Researcher: The target is a non-specific serine/threonine protein kinase from Eupercaria, possibly a single domain, and the binder is an antibody Fv.

Target: MAVFKPENVEDFYEIGEVLGSGHFAQVRKVRERATGTYWAGKFLKIRKNTCSRLGLDRSRLEEEVDILHAIQHPNIITLKDVFESRAEVVLVLEL

Starting design: VH: QVKLVQSGAEVKKPGASVKVSCKASGYPLIFLLLAWVRQAPGQGLEWIGEIKPGIGEANYAQKFQGRATMTADTSTSTVYMELSSLRSEDTAVYYCARMRYTPLRLSVWGQGTTVTVSS VL: DIQMTQSPSSLSASVGDRVTITCQASQDINDRLNWYQQKPGKAPKLLIYYTDRLESGVPSRFSGSGSGTDYTFTISSLQPEDIATYYCQQYYNYPLTFGGGTKVEIK

The two are predicted to dock like this:
């Protein structure tokens, strides 16, 4: 069983309409190819240095992802998948 | 800063069980991901499994499925790994480690717990 | 399970030498590879993750590279405090697996 999905999110999800955007994040509606189920894809740009204006601090992103994996609660959004590349992380989240 | 402190050395006979503890400090246990790794004398490292202490969910290497049990006590900020039906081959140093998930890595390690299985 | 074949199993080098350790995976692991250092009697310490990313506080003489099935760990100028055993570890598939280790000594 794979620990993580391959780096290319588009192999597993059809990328759809933009639901929201910011300076270092874009949220898009995505459709899981295997099931036809819709999710939210949060596309996060990662910067080498810790500049909040140009991208999310990697340590804060890593902490957020760890927390999302550690906690499953009715009032906490479900994390479906994580895709990591050299410059971008994609979180697949419950709509 | 996360710090992991493990229980002391254990000597067991074949067929017995051992329960090793790992106490986390410096960060709430419910937000951590923890792995267990062992190392037999003079040998390399072997992953046993991982636990999400906040929800009690564990994932085990197939080799340990049915013998290893990982549990958490959030009130004492402690995770446990129990290994049953011990054999001499289970003699090893047992480590707990903080697991970071993206990218996955074992970033902070406990000091290790020596478990010796001998007749 | 993904088998990690690490070579050499041991090596001896002089202070200041360039040291290279290789790790070969039994299948493509898509850069999902870490390197750990273990000094005698101590727990392992993470040095490099995701093939080539240096863990915070780790000296820049340590580096990693590779892709697919073939990965390399390099110490650009060996120091006395680098005497240790070095392990690669893949995280592409469960179970997580480690290489057999490379013992580095000063001659």
């Amino acid at each position: 069983m794979a620990v993580f999905k391959p780096e290319n999110v588009e192999d597993f999800y059809e990328i759809g309409e933009v639901l929201g955007s910011g300076h270092f994040a874009q949220v898009r509606k995505v459709r899981e190819r295997a099931t036809g189920t819709y999710w939210a894809g949060k596309f996060l740009k990662i910067r080498k240095n810790t500049c909040s204006r140009l991208g999310l601090d990697r340590s804060r992103l890593e902490e957020e992802v760890d927390i999302l994996h550690a906690i499953q609660h009715p009032n906490i959004i479900t994390l479906k998948d994580v895709f990591e590349s050299r410059a971008e992380v994609v979180l697949v989240l419950e709509l | 800063q996360v710090k992991l402190v493990q229980s002391g050395a254990e000597v067991k006979k074949p067929g017995a069980s051992v329960k090793v503890s790992c106490k986390a400090s410096g960060y709430p246990l419910i937000f951590l991901l923890l792995a267990w790794v062992r190392q037999a004398p003079g040998q390399g490292l072997e992953w046993i499994g991982e636990i999400k202490p906040g929800i009690g969910e564990a994932n085990y290497a197939q080799k340990f499925q049915g013998r290893a049990t990982m549990t958490a006590d959030t009130s004492t900020s402690t995770v446990y790994m129990e290994l049953s039906s011990l054999r001499s081959e289970d003699t090893a140093v047992y480590y707990c480690a903080r697991m970071r998930y993206t990218p996955l890595r074992l970033s902070v390690w406990g000091q290790g717990t020596t478990v010796t299985v001998s007749s | 399970d993904i088998q990690m074949t690490q070579s050499p199993s041991s090596l001896s080098a002089s202070v200041g030498d360039r040291v290279t350790i290789t790790c070969q995976a039994s299948q493509d692991i898509n850069d999902r590879l870490n390197w750990y250092q273990q000094k005698p009697g101590k727990a392992p310490k993470l040095l490099i993750y995701y093939t080539d990313r240096l863990e915070s506080g780790v000296p820049s003489r340590f580096s990693g590279s590779g892709s697919g099935t073939d990965y390399t760990f390099t110490i650009s100028s060996l120091q006395p405090e680098d005497i240790a055993t070095y392990y690669c570890q893949q995280y592409y598939n469960y179970p997580l697996t480690f290489g057999g280790g490379t013992k580095v000594e000063i001659k």

How does the antibody sit?

Modeller: Every structure and binding effect here is computed, not measured. Numbering is sequential along each chain. Heavy-chain R100 and R105 form salt bridges with D66 and E62 on a target helix, while heavy-chain F31 and L33 cover target residues between D66 and I71. The light-chain CDR3 meets the target's N-terminus, and light-chain D31 and D52 pair with target R86.

Researcher: What do heavy-chain R98Q and light-chain Y94S do?

Modeller: They are predicted to be harmful, so the starting design remains the current lead. The arginine originally grazes target D66, while the tyrosine rests on target V3 and shares a backbone hydrogen bond with M1. The mutant cannot be placed reliably, so lost charge and aromatic surface are only possible causes.

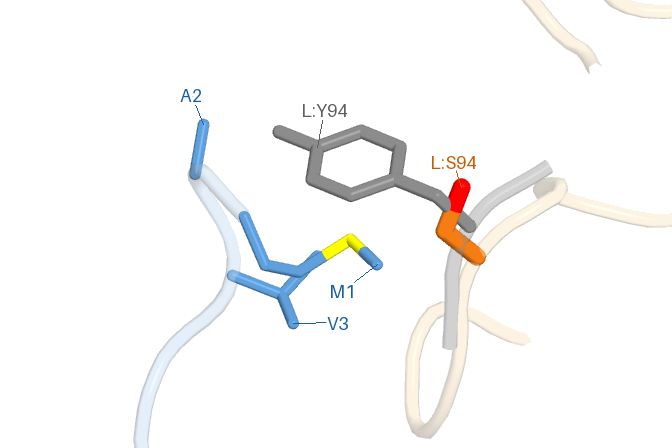
Light-chain Y94S near target M1, A2 and V3, with the old side chain gray, the new one orange and target residues blue. These views use one predicted model apiece and draw its polar contacts as dashes; only those that persist from model to model count as bonds in the text.

Researcher: And heavy-chain K52H with light-chain Y50H?

Modeller: A large predicted loss. In the current lead, these CDR2 residues lie against target H69 and E84 respectively, and the tyrosine's backbone bonds to target R86. The shorter histidines may not reach as well, but their positions are uncertain.

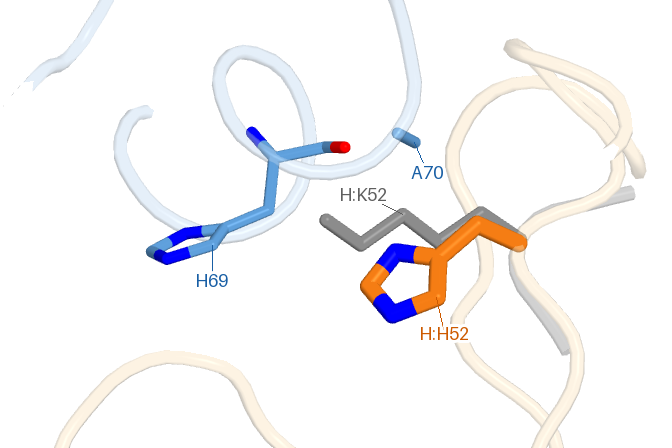
Heavy-chain K52H, overlaid on the earlier pose, near target H69 and A70.

Researcher: What about heavy-chain R100L with light-chain Y49F?

Modeller: That scores far below the current lead. Leucine cannot keep the CDR3 salt bridge to target D66, whereas the framework tyrosine only brushes target E62. The lost charge is the likelier cause, though no dependable structure confirms it.

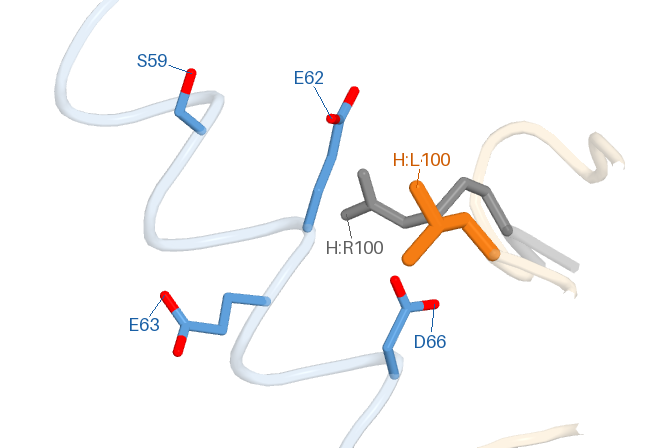
Heavy-chain R100L near target E62, E63 and D66.

Researcher: Heavy-chain I55K and R100Q?

Modeller: The pair is predicted to be harmful. Lysine puts a charge where isoleucine meets target I71 and Q72, and glutamine forfeits the bridge to target D66. The new geometry is unclear, but both neutral replacements of heavy-chain R100 accompany losses, suggesting its charge matters.

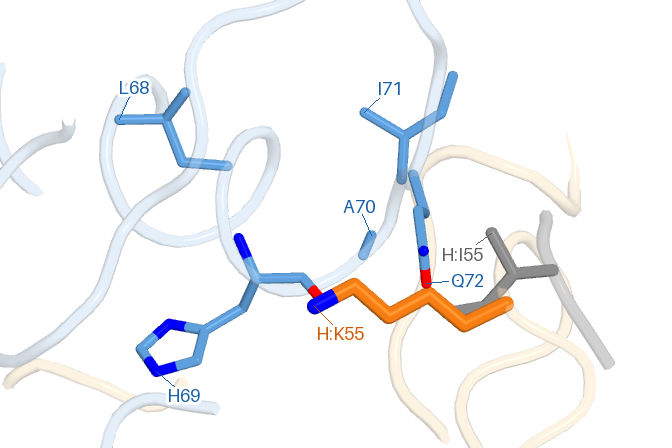
Heavy-chain I55K near target H69, I71 and Q72.

Researcher: How do light-chain Y49Q and Y92F fare?

Modeller: They are predicted to be harmless, with no gain, so neither is kept. Glutamine makes no lasting contact where the tyrosine just reaches target E62. Phenylalanine preserves the hydrogen bond to target V3, which joins two backbones and needs no hydroxyl.

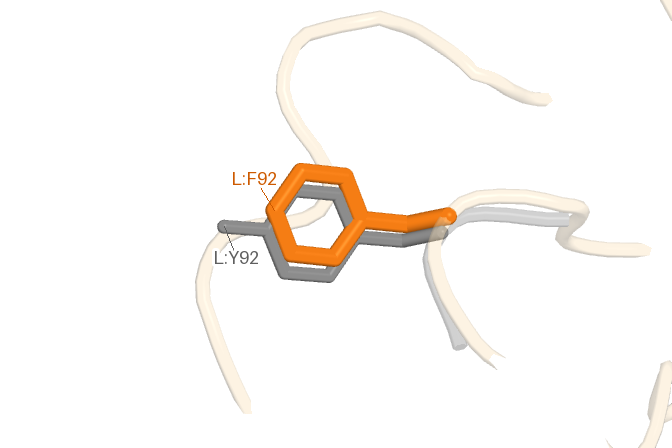
Light-chain Y92F, with no target residue near enough to draw.

Researcher: Heavy-chain L33D with light-chain R53D?

Modeller: This mutant scores far below the current lead. The arginine sits near positive target R58 and R86, so an acid looks sensible there. But the CDR1 leucine covers target D66, H69 and A70, where aspartate could be repelled and partly buried. With no trustworthy pose, neither replacement can be singled out.

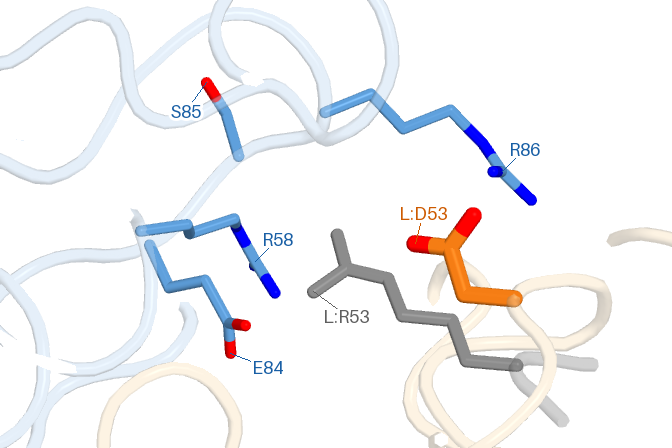
Light-chain R53D near target R58, E84 and R86.

Researcher: What comes of light-chain Y91D and Y94E?

Modeller: A large predicted loss. The two CDR3 tyrosines lie against target F4 and V3 respectively. The acids' contacts are unresolved, but charged groups probably suit this nonpolar patch poorly.

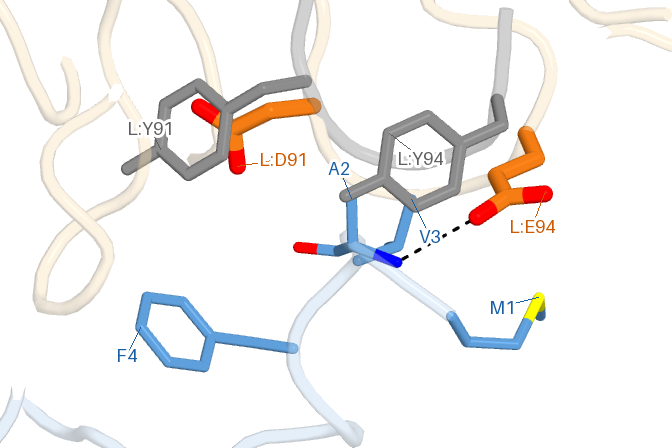
Light-chain Y91D and Y94E near target M1 through F4.

Researcher: How does heavy-chain L33I with Y101Q fare?

Modeller: It scores about level with the current lead and is not kept. Isoleucine still touches target H69 and A70, though not D66. Glutamine gives up target F4 but retains H69 and the backbone hydrogen bond to D66. New heavy-chain CDR2 contacts with target H73 and P74 may compensate.

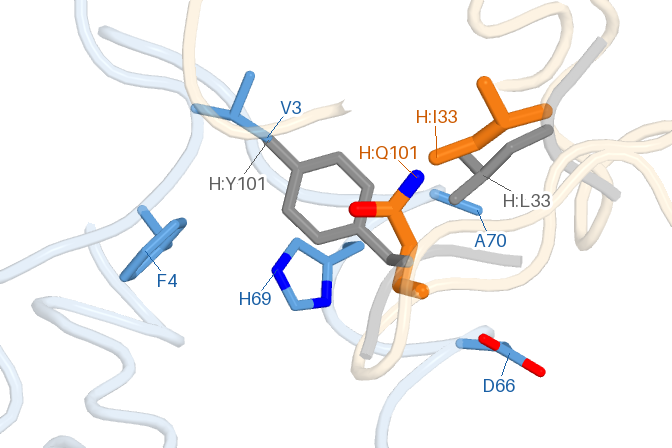
Heavy-chain L33I and Y101Q near target F4, D66, H69 and A70.

Researcher: And heavy-chain Y27E with light-chain N93V?

Modeller: These are predicted to be very harmful. The CDR1 tyrosine hydrogen-bonds to target E63, and the CDR3 asparagine skims the target's first residues. Glutamate may turn that bond into repulsion, although the mutant's placement is too uncertain to tell.

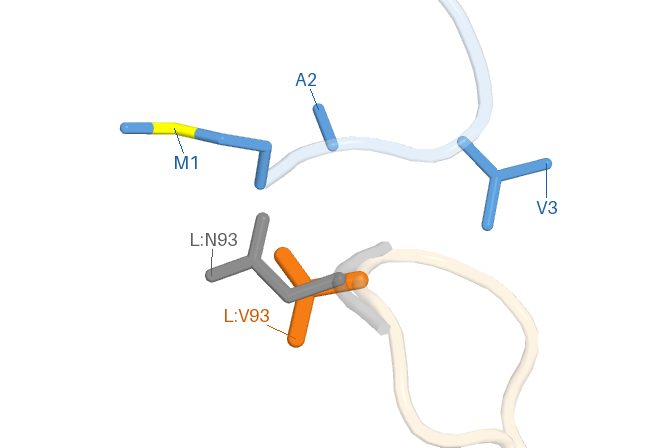
Light-chain N93V near target M1, A2 and V3.

Researcher: What of light-chain R32Y and Y50V?

Modeller: They score below the current lead. The original arginine, in CDR1, lightly touches target F4, K5 and E84, and the original tyrosine leans on E84. Removing a positive charge and a ring beside that acid may matter, but the new contacts are unknown.

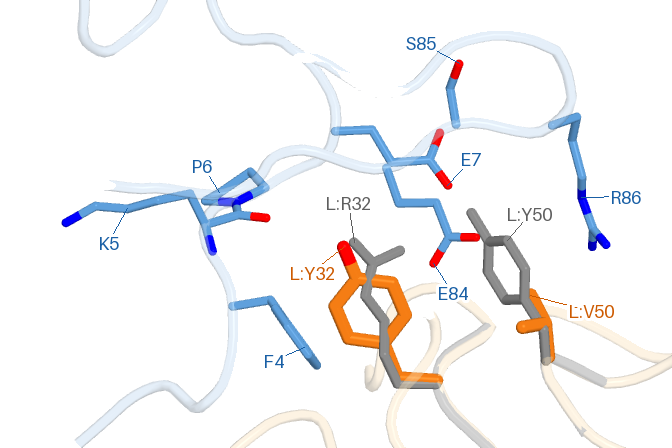
Light-chain R32Y and Y50V, overlaid on the earlier pose, near target F4, K5, E84 and R86.

Researcher: Heavy-chain R105G with light-chain Y94F?

Modeller: The predicted loss is large. Glycine cannot bridge to target E62 and may loosen CDR3, whereas phenylalanine could plausibly still cover target V3. That points to the arginine, tentatively, since no clear pose emerges.

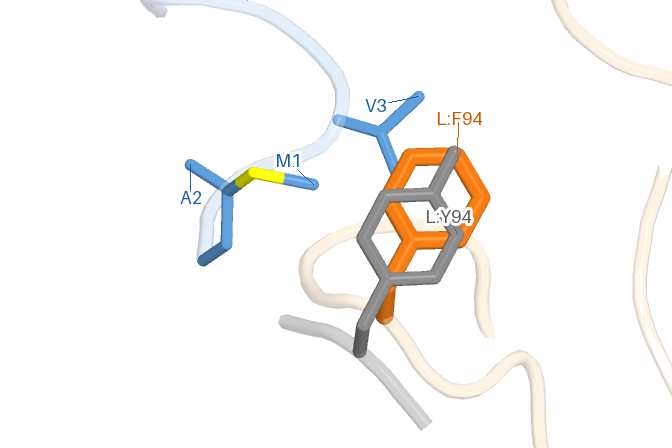
Light-chain Y94F near target M1, A2 and V3.

Researcher: Heavy-chain I30T and Y101A?

Modeller: These are predicted to be harmless but no help, and the current lead stays. Threonine, like isoleucine, only grazes target A70 and I71 from CDR1. Alanine loses the ring's contacts with target F4 and H69 but keeps the backbone bond to D66, which may be what matters most at this position.

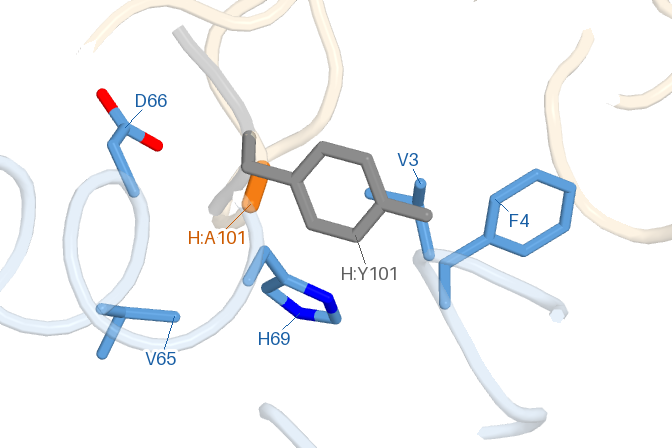
Heavy-chain Y101A near target F4, D66 and H69.

Researcher: What about heavy-chain I55Q with Y101G?

Modeller: There is little predicted change, so neither is adopted. Glutamine adds hydrogen bonds to the target backbone at H69, A70 and I71, perhaps offsetting lost contacts at target V3 and F4. Even glycine maintains the backbone bond to target D66.

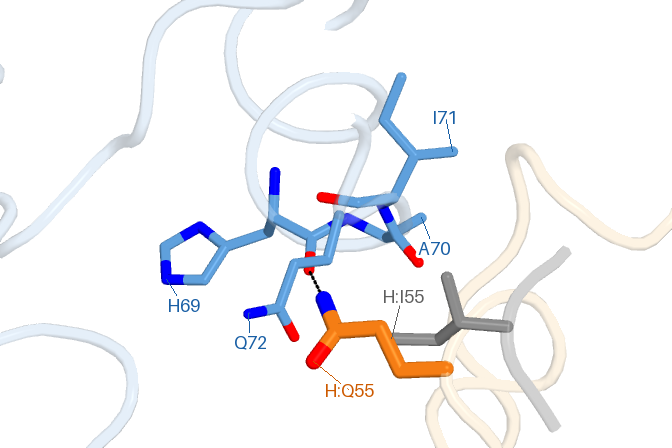
Heavy-chain I55Q near target H69 through Q72.

Researcher: Heavy-chain T102L with light-chain N93S?

Modeller: A large predicted gain, and this mutant becomes the current lead. The CDR3 threonine touches only target E84, while leucine also reaches nonpolar L61 and V65. Serine stays peripheral, near target A2 and V3. Added hydrophobic burial is the likely reason, though the replacements are not tested separately.

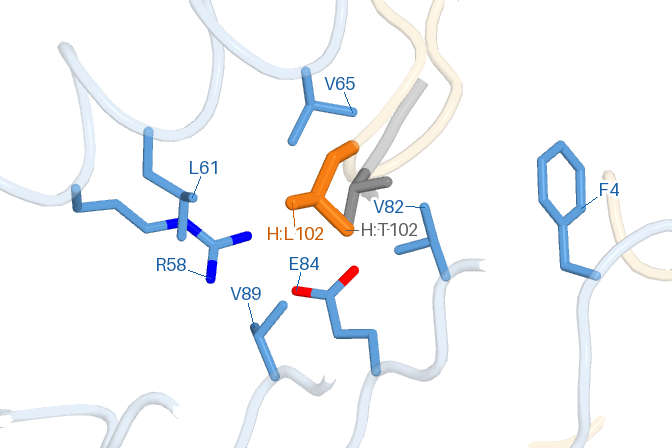
Heavy-chain T102L near target L61, V65 and E84.

Researcher: On that background, heavy-chain M99L and P103Y?

Modeller: They score above the current lead, and both are kept. Heavy-chain position 99 has no stable target contact before or after. Tyrosine settles against target E84, which proline only brushes in the preceding design. Heavy-chain Y101 and L104 gain target L79 and V3 respectively, while heavy-chain L102 loses target L61 and E84, so the gain may reflect a resettled CDR3 loop.

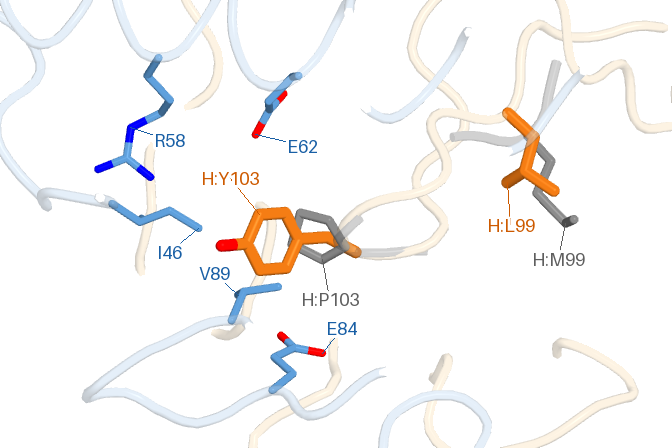
Heavy-chain M99L and P103Y near target R58, E62 and E84.

Researcher: Which design is best overall?

Modeller: The one carrying heavy-chain M99L, T102L and P103Y with light-chain N93S. It scores far above the start, with moderate confidence in its predicted interface.

Final design: VH: QVKLVQSGAEVKKPGASVKVSCKASGYPLIFLLLAWVRQAPGQGLEWIGEIKPGIGEANYAQKFQGRATMTADTSTSTVYMELSSLRSEDTAVYYCARLRYLYLRLSVWGQGTTVTVSS VL: DIQMTQSPSSLSASVGDRVTITCQASQDINDRLNWYQQKPGKAPKLLIYYTDRLESGVPSRFSGSGSGTDYTFTISSLQPEDIATYYCQQYYSYPLTFGGGTKVEIK

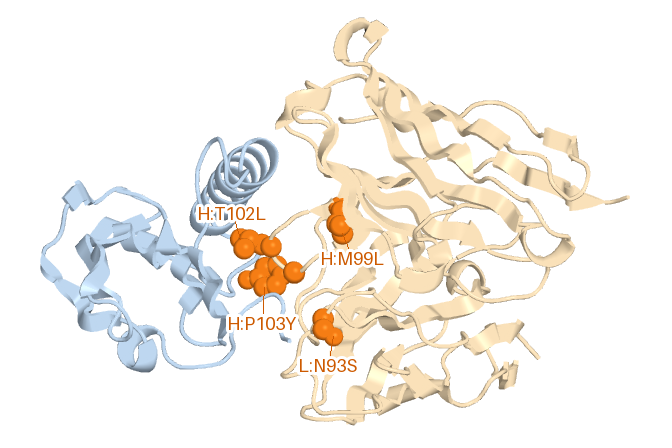
The final complex, with the target pale blue, the binder pale orange and changed side chains as orange spheres.

Researcher: What does this target want from a binder?

Modeller: The predictions favor a heavy-chain CDR3 that combines charge with bulk: arginines at 100 and 105 for target E62, E63 and D66, leucine at 102 for target V65, and tyrosine at 103 beside target E84. They also favor keeping light-chain aromatics at 91 and 94 over target F4 and V3, and light-chain Y50 by target E84 and R86. Heavy-chain 101 and light-chain 92 bond through their backbones and tolerate the replacements tried.

Since every mutant pairs two replacements, these preferences are inferences. They argue against neutralizing those arginines, shrinking light-chain Y50, or placing acids against the target's acidic helix or nonpolar N-terminus.